An arginine, able both to pair with an acid and to lay its long stem against nonpolar side chains, stands out on the helical surface of the putative ribosomal protein YlxQ from unclassified Candidatus Izimaplasma. Nearby lie a leucine, an alanine and a phenylalanine, bordered by lysines. A 79-residue minibinder is modelled with its first two helices across this site.

Target: MNKKILNLLGLAYRARKVVLGQEFVLKELARTPNTVVFLASDSGDNIKKKINDKTKIYDFTLITQFTAEEISKAMGKENRRLVLVNDKGFNKKFREYLNS

Starting binder: SEEIKERIFSRNIDLALEIAEEIDPDTEAGQLMLDYIVALAIGDPERVKEIDVEELKKEQDDSIFEKAAQIVFDALQQQ

Co-folded model of the target and the binder:
């Protein structure tokens, strides 16, 4: 478990650097390279397949180890399964923590 | 330079995460403090101006503000 990654997501949310909602996330993936995407481990098969297919097309880091509850609580929200972070500074920190 | 900005941002985020561990995110005061340290860490002076620091100080421990002051100091040294 990596609480630091979830806490960093909370900071990114407060900095207004996250995109919420499947339609908006998919649109942003097509427009912005090298983003970080959280996909809840307990998501349904349809969204999992759709996002995994996008890893073949676009350059982004996919984080799948957290439940929807963990992702949502990190942002003070409910029922959030898919989140994109679109800030270079935060995204470098996410990748740094994932490699440690 | 861009390299210096990236190093300062990285250090500010590490410090902000450290401070955030001491804050209760389930309270209104905690939420405001988290907003404040994030605004400091990312260098958002308009957001910092919007947050009433004097009201926030009434609800928070002085040690948290000492750590937050380090964030502000580091961001200003970029200029």
């Amino acid at each position: 478990m990596n609480k630091k990654i979830l806490n960093l997501l909370g900071l990114a949310y407060r900095a207004r650097k996250v995109v919420l909602g499947q339609e908006f996330v998919l649109k942003e993936l097509a427009r912005t390279p090298n983003t970080v995407v959280f996909l809840a481990s307990d998501s349904g098969d349809n969204i999992k397949k759709k996002i995994n297919d996008k890893t073949k097309i676009y350059d982004f880091t996919l984080i799948t180890q957290f439940t929807a509850e963990e992702i949502s609580k990190a942002m003070g929200k409910e029922n959030r399964r898919l989140v994109l972070v679109n800030d270079k500074g935060f995204n470098k920190k996410f990748r740094e923590y994932l490699n440690s | 330079s861009e390299e210096i900005k990236e190093r300062i941002f990285s250090r500010n985020i590490d410090l902000a995460l450290e401070i955030a561990e001491e804050i209760d995110p389930d309270t209104e005061a905690g939420q405001l403090m988290l907003d404040y340290i994030v605004a400091l860490a990312i260098g958002d002076p308009e957001r910092v101006k919007e947050i009433d620091v004097e009201e926030l100080k009434k609800e928070q421990d002085d040690s948290i503000f000492e750590k937050a002051a380090q964030i502000v100091f580091d961001a200003l040294q970029q200029q």

All structures and outcomes here are computational: a prediction, not an assay, decides each verdict. Every replacement is in the binder, and each variant is made from and compared with the best design so far.

Q: Asp14 bonds to target Lys93 and Tyr97, Ala16 grazes target Leu11, and Val38 rests against target Leu11, Arg14 and Ala15. Quick check on Asp14Val, Ala16Gly and Val38Phe: gain, loss, or wash?

A: A large predicted loss. The binder has no reliable placement, so its new contacts are unknown. Crowding by phenylalanine, removal of an acid and a helix loosened by glycine could each contribute.

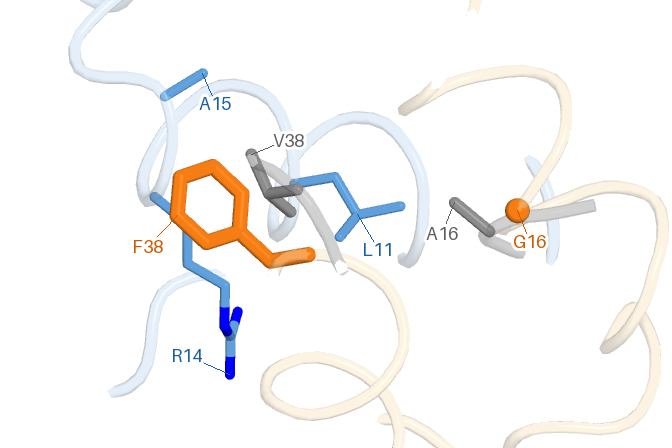
Val38Phe and Ala16Gly near target Leu11, Arg14 and Ala15, with old side chains gray, new ones orange and target residues blue. Dashes in these pictures mark polar contacts in a single prediction; only those that persist from model to model count as bonds in the text.

Q: Glu6 pairs with target Lys92, Leu17 nestles among target Lys4, Asn7, Leu8, Leu11 and Tyr97, Glu21 brushes target Asn7, and Leu34 leans on target Arg14. Could Glu6Ile, Leu17Gly, Glu21Asp and Leu34Asp weaken the interaction?

A: Yes, the prediction is far weaker, with no dependable arrangement. Losing both leucines probably strips away much of the nonpolar contact.

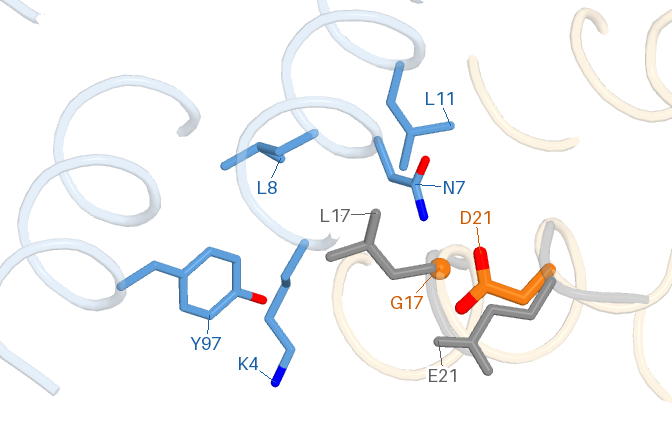
Leu17Gly and Glu21Asp, overlaid on the earlier pose beside target Asn7, Leu11 and Tyr97.

Q: Glu6Asp shortens the acid facing target Lys92, and Ala16Thr enlarges a residue just reaching target Leu11. True or false: this variant would outperform the best design so far.

A: False, the two are predicted to roughly tie. Asp6 keeps the salt bridge and Thr16 meets target Leu11, but Val38 leaves that leucine and Leu17 leaves target Leu8. These shifts may cancel, and the starting design stays.

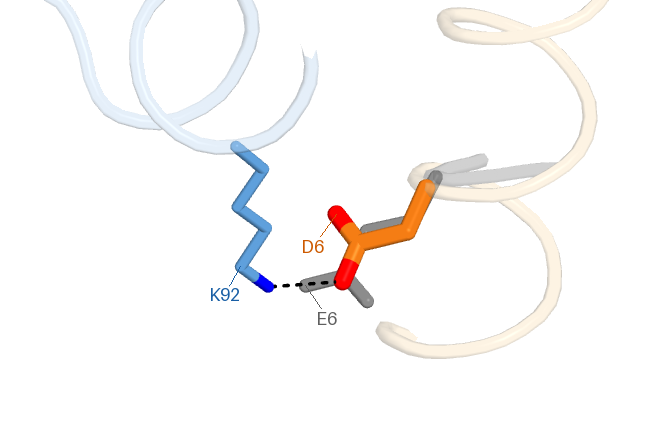
Glu6Asp beside target Lys92.

Q: Glu21 skims target Asn7, while on the second helix Gln31 hydrogen-bonds to target Arg14 and Asp35 pairs with its charge. How would you rate Glu21Ile, Gln31Glu and Asp35Ser?

A: Very harmful, by prediction. The binder sits differently: Glu31 and Ser35 find no lasting partner, and Ile21 makes a backbone hydrogen bond with target Arg14. The original polar partners of that arginine may help set the orientation.

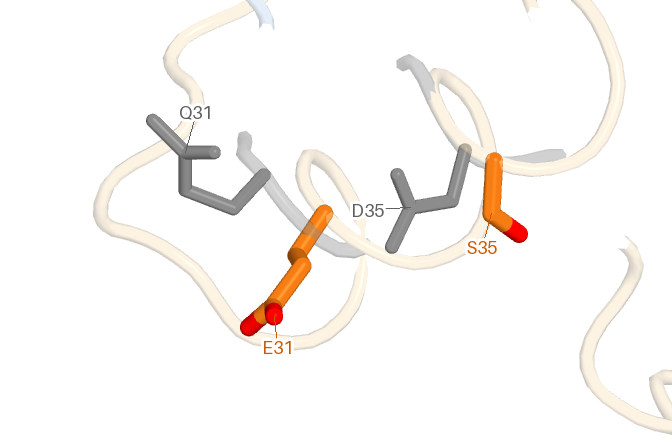
Gln31Glu and Asp35Ser, with the two binders superimposed.

Q: Ala20 and Ile37 have no steady hold on the target, and Ile42 covers target Ala15 and Phe90. Are Ala20Gln, Ile37Val and Ile42Val a gain, a loss, or a wash?

A: A predicted gain, and all three are carried forward. Val42 keeps the same partners, Gln20 lightly touches target Asn7 and Leu11, and Leu34 now reaches that leucine too. Smaller side chains may let the second helix settle closer, though no replacement is tested alone.

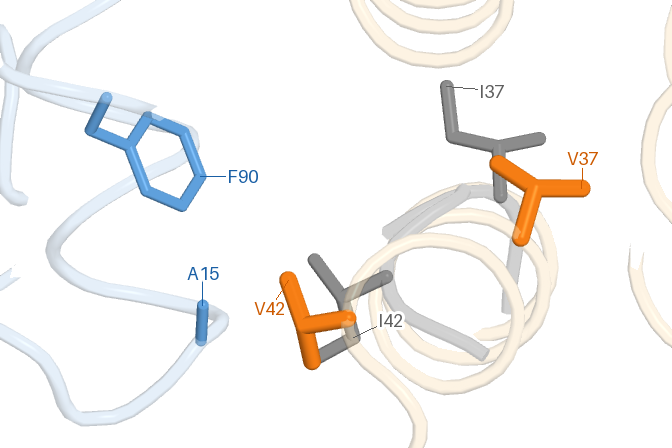
Ile42Val and Ile37Val, with target Ala15 and Phe90.

Q: Ile13 lies against target Phe90 and Lys93, Asp14 bonds to target Lys93 and Tyr97, and Leu34 spans target Leu11 and Arg14. Could Ile13Asp, Asp14Glu and Leu34Ser weaken binding, or strengthen it?

A: They are expected to weaken it greatly, and no trustworthy complex emerges. Burying an acid against phenylalanine is probably costly, as is trading leucine for a small polar residue.

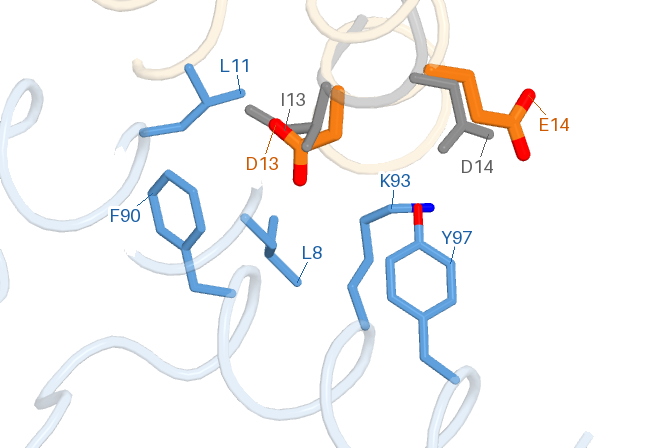
Ile13Asp and Asp14Glu, overlaid on the earlier pose near target Phe90, Lys93 and Tyr97.

Q: Ser10 hydrogen-bonds to target Lys93, whereas Pro25, Glu28 and Gln77 make no regular contact. True or false: Ser10Asp, Pro25Thr, Glu28Pro and Gln77Leu would beat the best design so far.

A: True, predicted binding improves, and all four are kept. Asp10 forms a salt bridge with target Lys93, although it nears target Glu96, Asp14 releases target Tyr97 and Leu34 leaves target Leu11. The new charge pair is a plausible cause, but the other replacements may contribute.

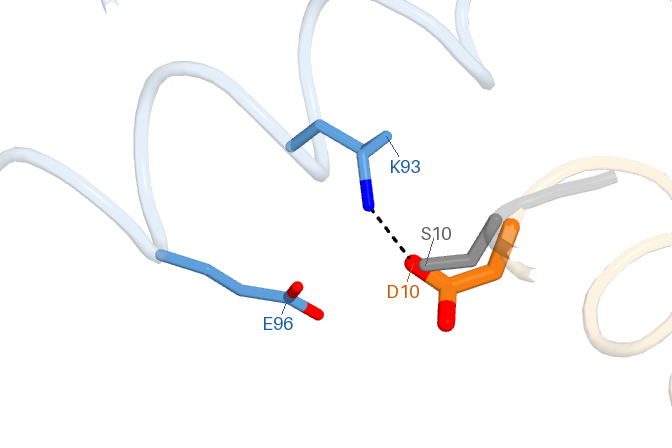
Ser10Asp beside target Lys93 and Glu96.

Q: Phe9 lies over target Gly89 and Phe90, Leu34 against target Arg14, and Val42 against target Ala15 and Phe90. How do Phe9His, Leu34Pro and Val42Ala rate?

A: Most likely very harmful to modelled binding. His9 hydrogen-bonds to target Asp87 and Ala42 makes a backbone hydrogen bond with target Lys17, but both leave target Phe90. Pro34 loses contact and may distort its helix. The new polar bonds seem a poor exchange for nonpolar packing.

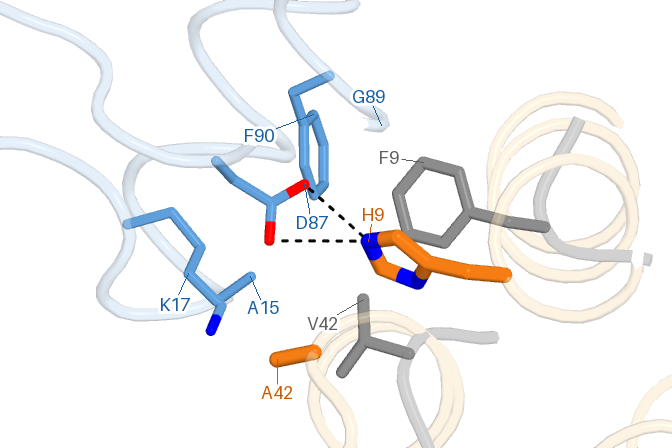
Phe9His and Val42Ala among target Ala15, Lys17, Asp87 and Phe90.

Q: Phe9Tyr adds a hydroxyl to the ring on target Gly89 and Phe90, and Asp10Arg reverses the charge facing target Lys93. Gain, loss, or wash?

A: A computed loss. Tyr9 hydrogen-bonds to target Asp87 and leaves target Phe90. Arg10 sits near target Lys92, whose salt bridge with Glu6 disappears. Repulsion and the shifted ring probably outweigh a new pairing of Asp44 with target Arg16.

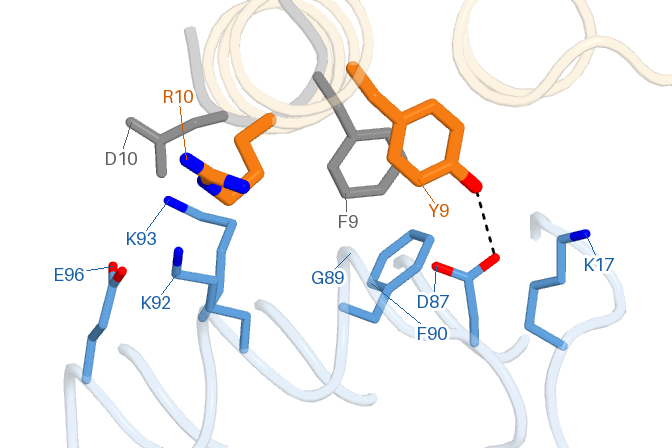
Phe9Tyr and Asp10Arg near target Asp87, Phe90, Lys92 and Lys93.

Q: Asp10 and Asp35 pair with target Lys93 and Arg14 respectively, Ile13 touches target Phe90 and Lys93, and Leu17 meets target Asn7, Leu11 and Tyr97. Could Asp10Asn, Ile13Val, Leu17Phe and Asp35Asn change the interaction's strength?

A: Yes, it is predicted to fall sharply, leaving the binder's position uncertain. Asparagine cannot form the salt bridges, and the resized nonpolar residues may fit less well.

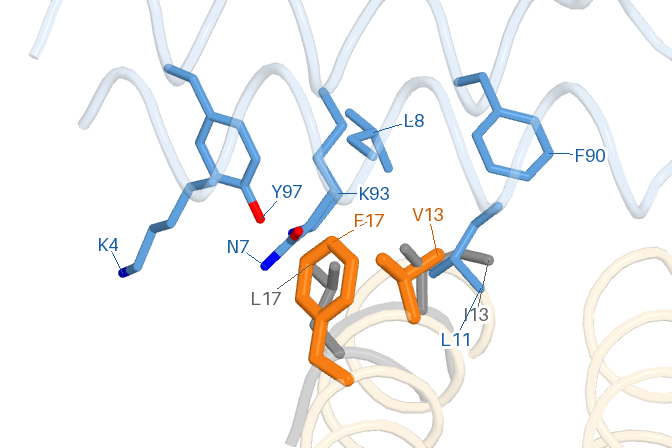
Leu17Phe and Ile13Val near target Leu11, Phe90 and Tyr97.

Q: Gln31 hydrogen-bonds to target Arg14, partly through backbone, and Ala75 sits in a loop with no target partner. True or false: Gln31Ser with Ala75Pro would outperform the best design so far.

A: True, it is predicted to bind better, and both replacements stay. Ser31 preserves the bonding, Leu34 regains target Leu11, and Glu50 pairs with target Arg16. Serine may give up less freedom for the same bonds, though the proline could also matter.

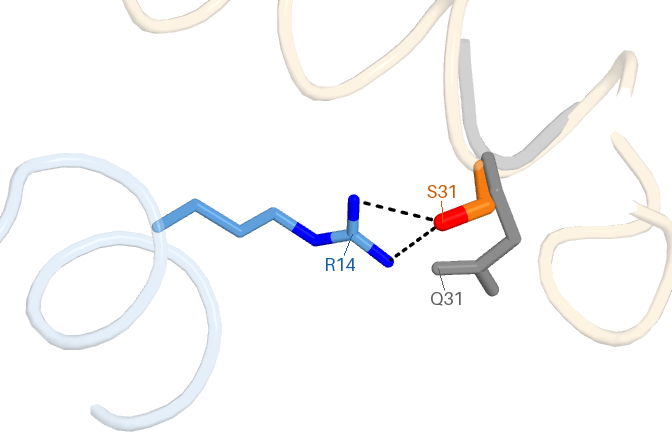
Gln31Ser beside target Arg14.

Q: Leu17 rests on target Asn7 and Leu11, and Ser31 bonds to target Arg14. What rating do Leu17Glu and Ser31Gln deserve?

A: Harmful, according to the prediction. Glu17 turns to hydrogen-bond with target Tyr97, and Gln31 still holds the arginine. Neither binder position 17 nor Leu34 now covers target Leu11, which may explain the decline.

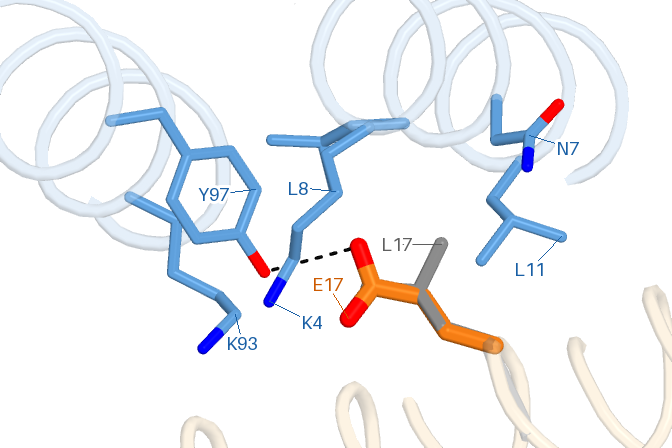
Leu17Glu near target Asn7, Leu11 and Tyr97.

Q: Glu6 pairs with target Lys92, Phe9 covers target Gly89 and Phe90, Leu34 touches target Leu11 and Arg14, and Arg47 lies near target Arg16. Do Glu6Leu, Phe9Tyr, Leu34Pro and Arg47Tyr make a gain, a loss, or a wash?

A: A large computed loss, with no clear binding geometry. Any relief of repulsion between the arginines is probably overwhelmed by a proline within the helix, a missing acid and an altered ring.

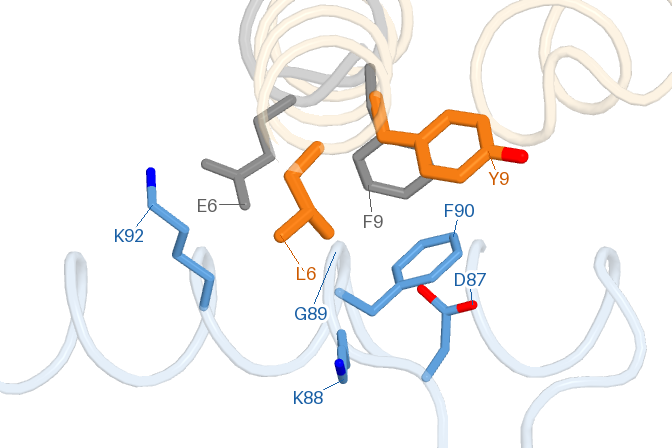
Phe9Tyr and Glu6Leu near target Gly89, Phe90 and Lys92.

Q: Leu17 meets target Asn7 and Leu11, Gln20 that same asparagine, Leu34 target Leu11 and Arg14, and Val42 target Ala15 and Phe90. Could Leu17Tyr, Gln20Asn, Leu34Ile and Val42Leu tighten or loosen the interaction?

A: They are expected to loosen it greatly. Tyr17 hydrogen-bonds to target Asn7, Asn20 moves to target Leu11 and Ile34 keeps its partners, but Leu42 misses target Phe90. Poorer shape matching is possible, though the contacts do not explain so large a drop.

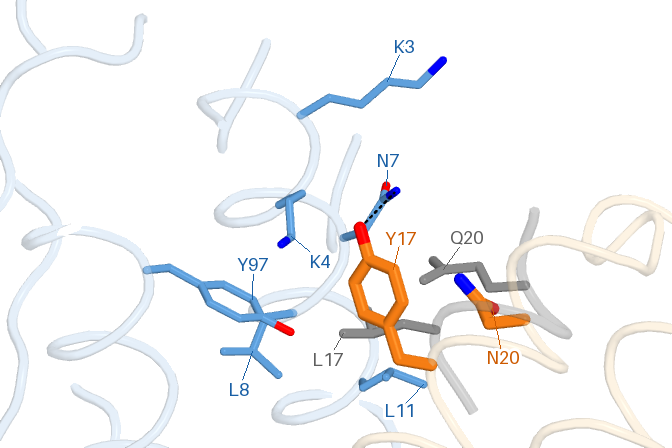
Leu17Tyr and Gln20Asn near target Lys4, Asn7 and Leu11.

Q: Asp10 pairs with target Lys93, Ile13 presses on target Phe90 and Lys93, and Glu21 now bonds to target Lys3 and Asn7. True or false: Asp10Ala, Ile13Glu and Glu21Lys would improve binding.

A: False, the variant is predicted to fall far behind and cannot be placed reliably. Likely causes are the lost salt bridges, a lysine facing a lysine, and a charge on nonpolar surface.

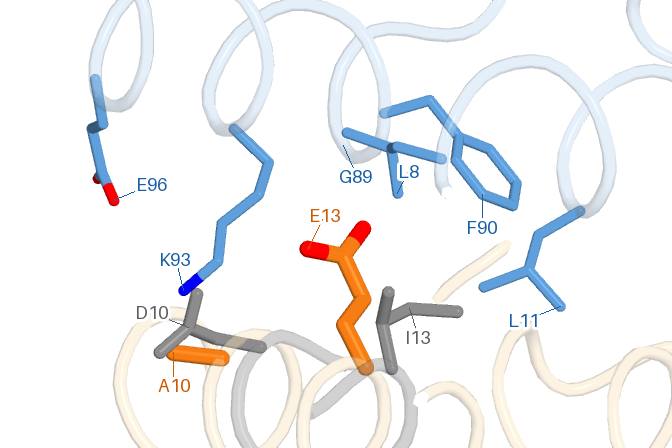
Ile13Glu and Asp10Ala near target Phe90, Lys93 and Glu96.

Q: Ile13 sits against target Phe90 and Lys93, and Arg47, on the third helix, is close to target Arg16. How would you rate Ile13Arg with Arg47Lys?

A: Very harmful in the model. Arg13 still reaches target Phe90 and bonds to the backbone of target Gly89, but brings positive charge beside target Lys93, which loses its bridge to Asp10. Lys47 remains near target Arg16, so position 13 is the likelier cause.

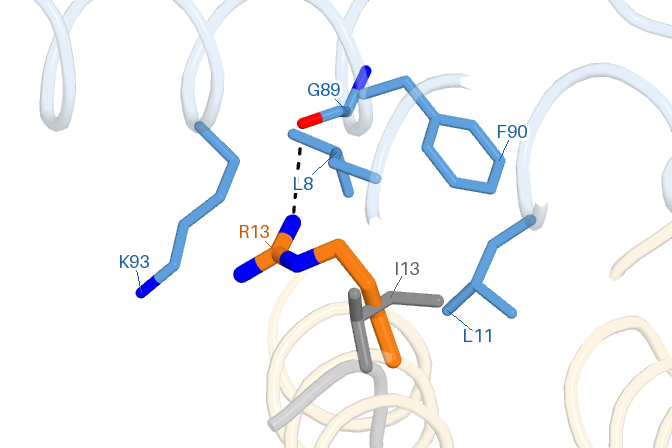
Ile13Arg among target Gly89, Phe90 and Lys93.

Q: Gln20 touches target Asn7, and Val38 fits among target Leu11, Arg14 and Ala15. Quick check on Gln20Ile and Val38Ile: gain, loss, or wash?

A: A large predicted loss. Both isoleucines retain the old partners, yet Val42 leaves target Phe90 and Glu50 parts from target Arg16. Extra bulk at position 38 may wedge the helix outward, although its effect is not isolated.

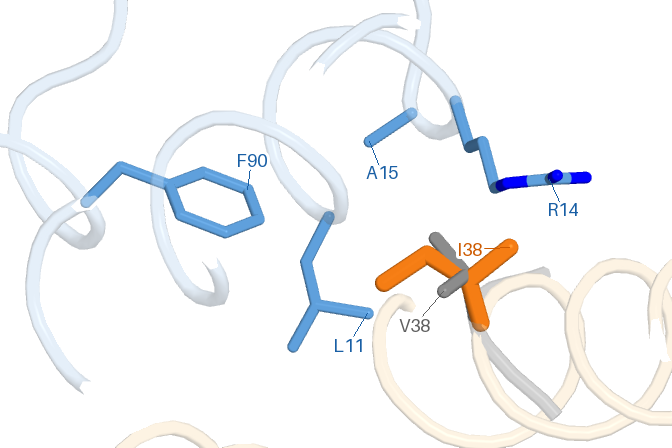
Val38Ile with target Leu11, Arg14, Ala15 and Phe90.

Q: Phe9 covers target Gly89 and Phe90, and Leu34 bridges target Leu11 and Arg14. Could Phe9His and Leu34Ala weaken the interaction?

A: Yes, computed binding is much weaker. His9 keeps the same neighbours, but Ala34 falls short of target Leu11, and Glu50 loses target Arg16. A more polar ring and a shorter side chain probably bury too little nonpolar surface.

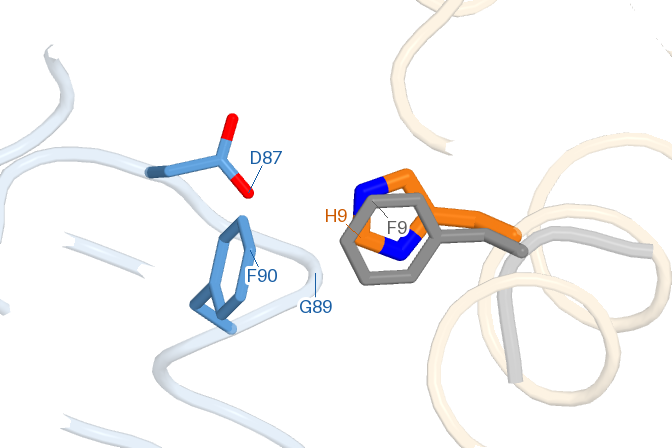
Phe9His beside target Asp87, Gly89 and Phe90.

The best design overall is the one completed by Gln31Ser and Ala75Pro, which also carries Ser10Asp, Ala20Gln, Pro25Thr, Glu28Pro, Ile37Val, Ile42Val and Gln77Leu. It is predicted to bind far better than the start, with a confidently modelled interface.

Final binder: SEEIKERIFDRNIDLALEIQEEIDTDTPAGSLMLDYVVALAVGDPERVKEIDVEELKKEQDDSIFEKAAQIVFDPLLQQ

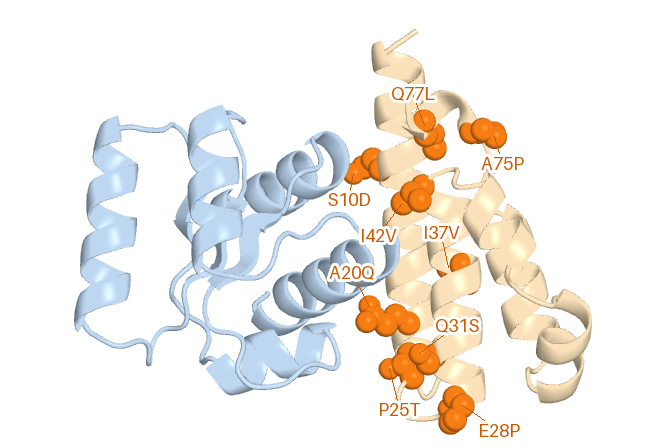
The final complex, with the target pale blue, the binder pale orange and side chains that differ from the start as orange spheres.

Because replacements come in groups, the preference at each position is an inference. The predictions favor a closely fitted nonpolar core: binder Phe9, Ile13 and Val42 around target Phe90, and binder Leu17, Leu34 and Val38 around target Leu11. At the rim they favor acids facing the target's bases, with Glu6 at target Lys92, Asp10 and Asp14 at target Lys93, Glu21 at target Lys3 and Glu50 at target Arg16. Target Arg14 is best served by a small hydrogen-bonding residue, Ser31, and an acid, Asp35. The predictions disfavor charged or more polar residues in the core, extra bulk at binder positions 17, 38 and 42, proline at position 34, and positive charge beside the target's lysines.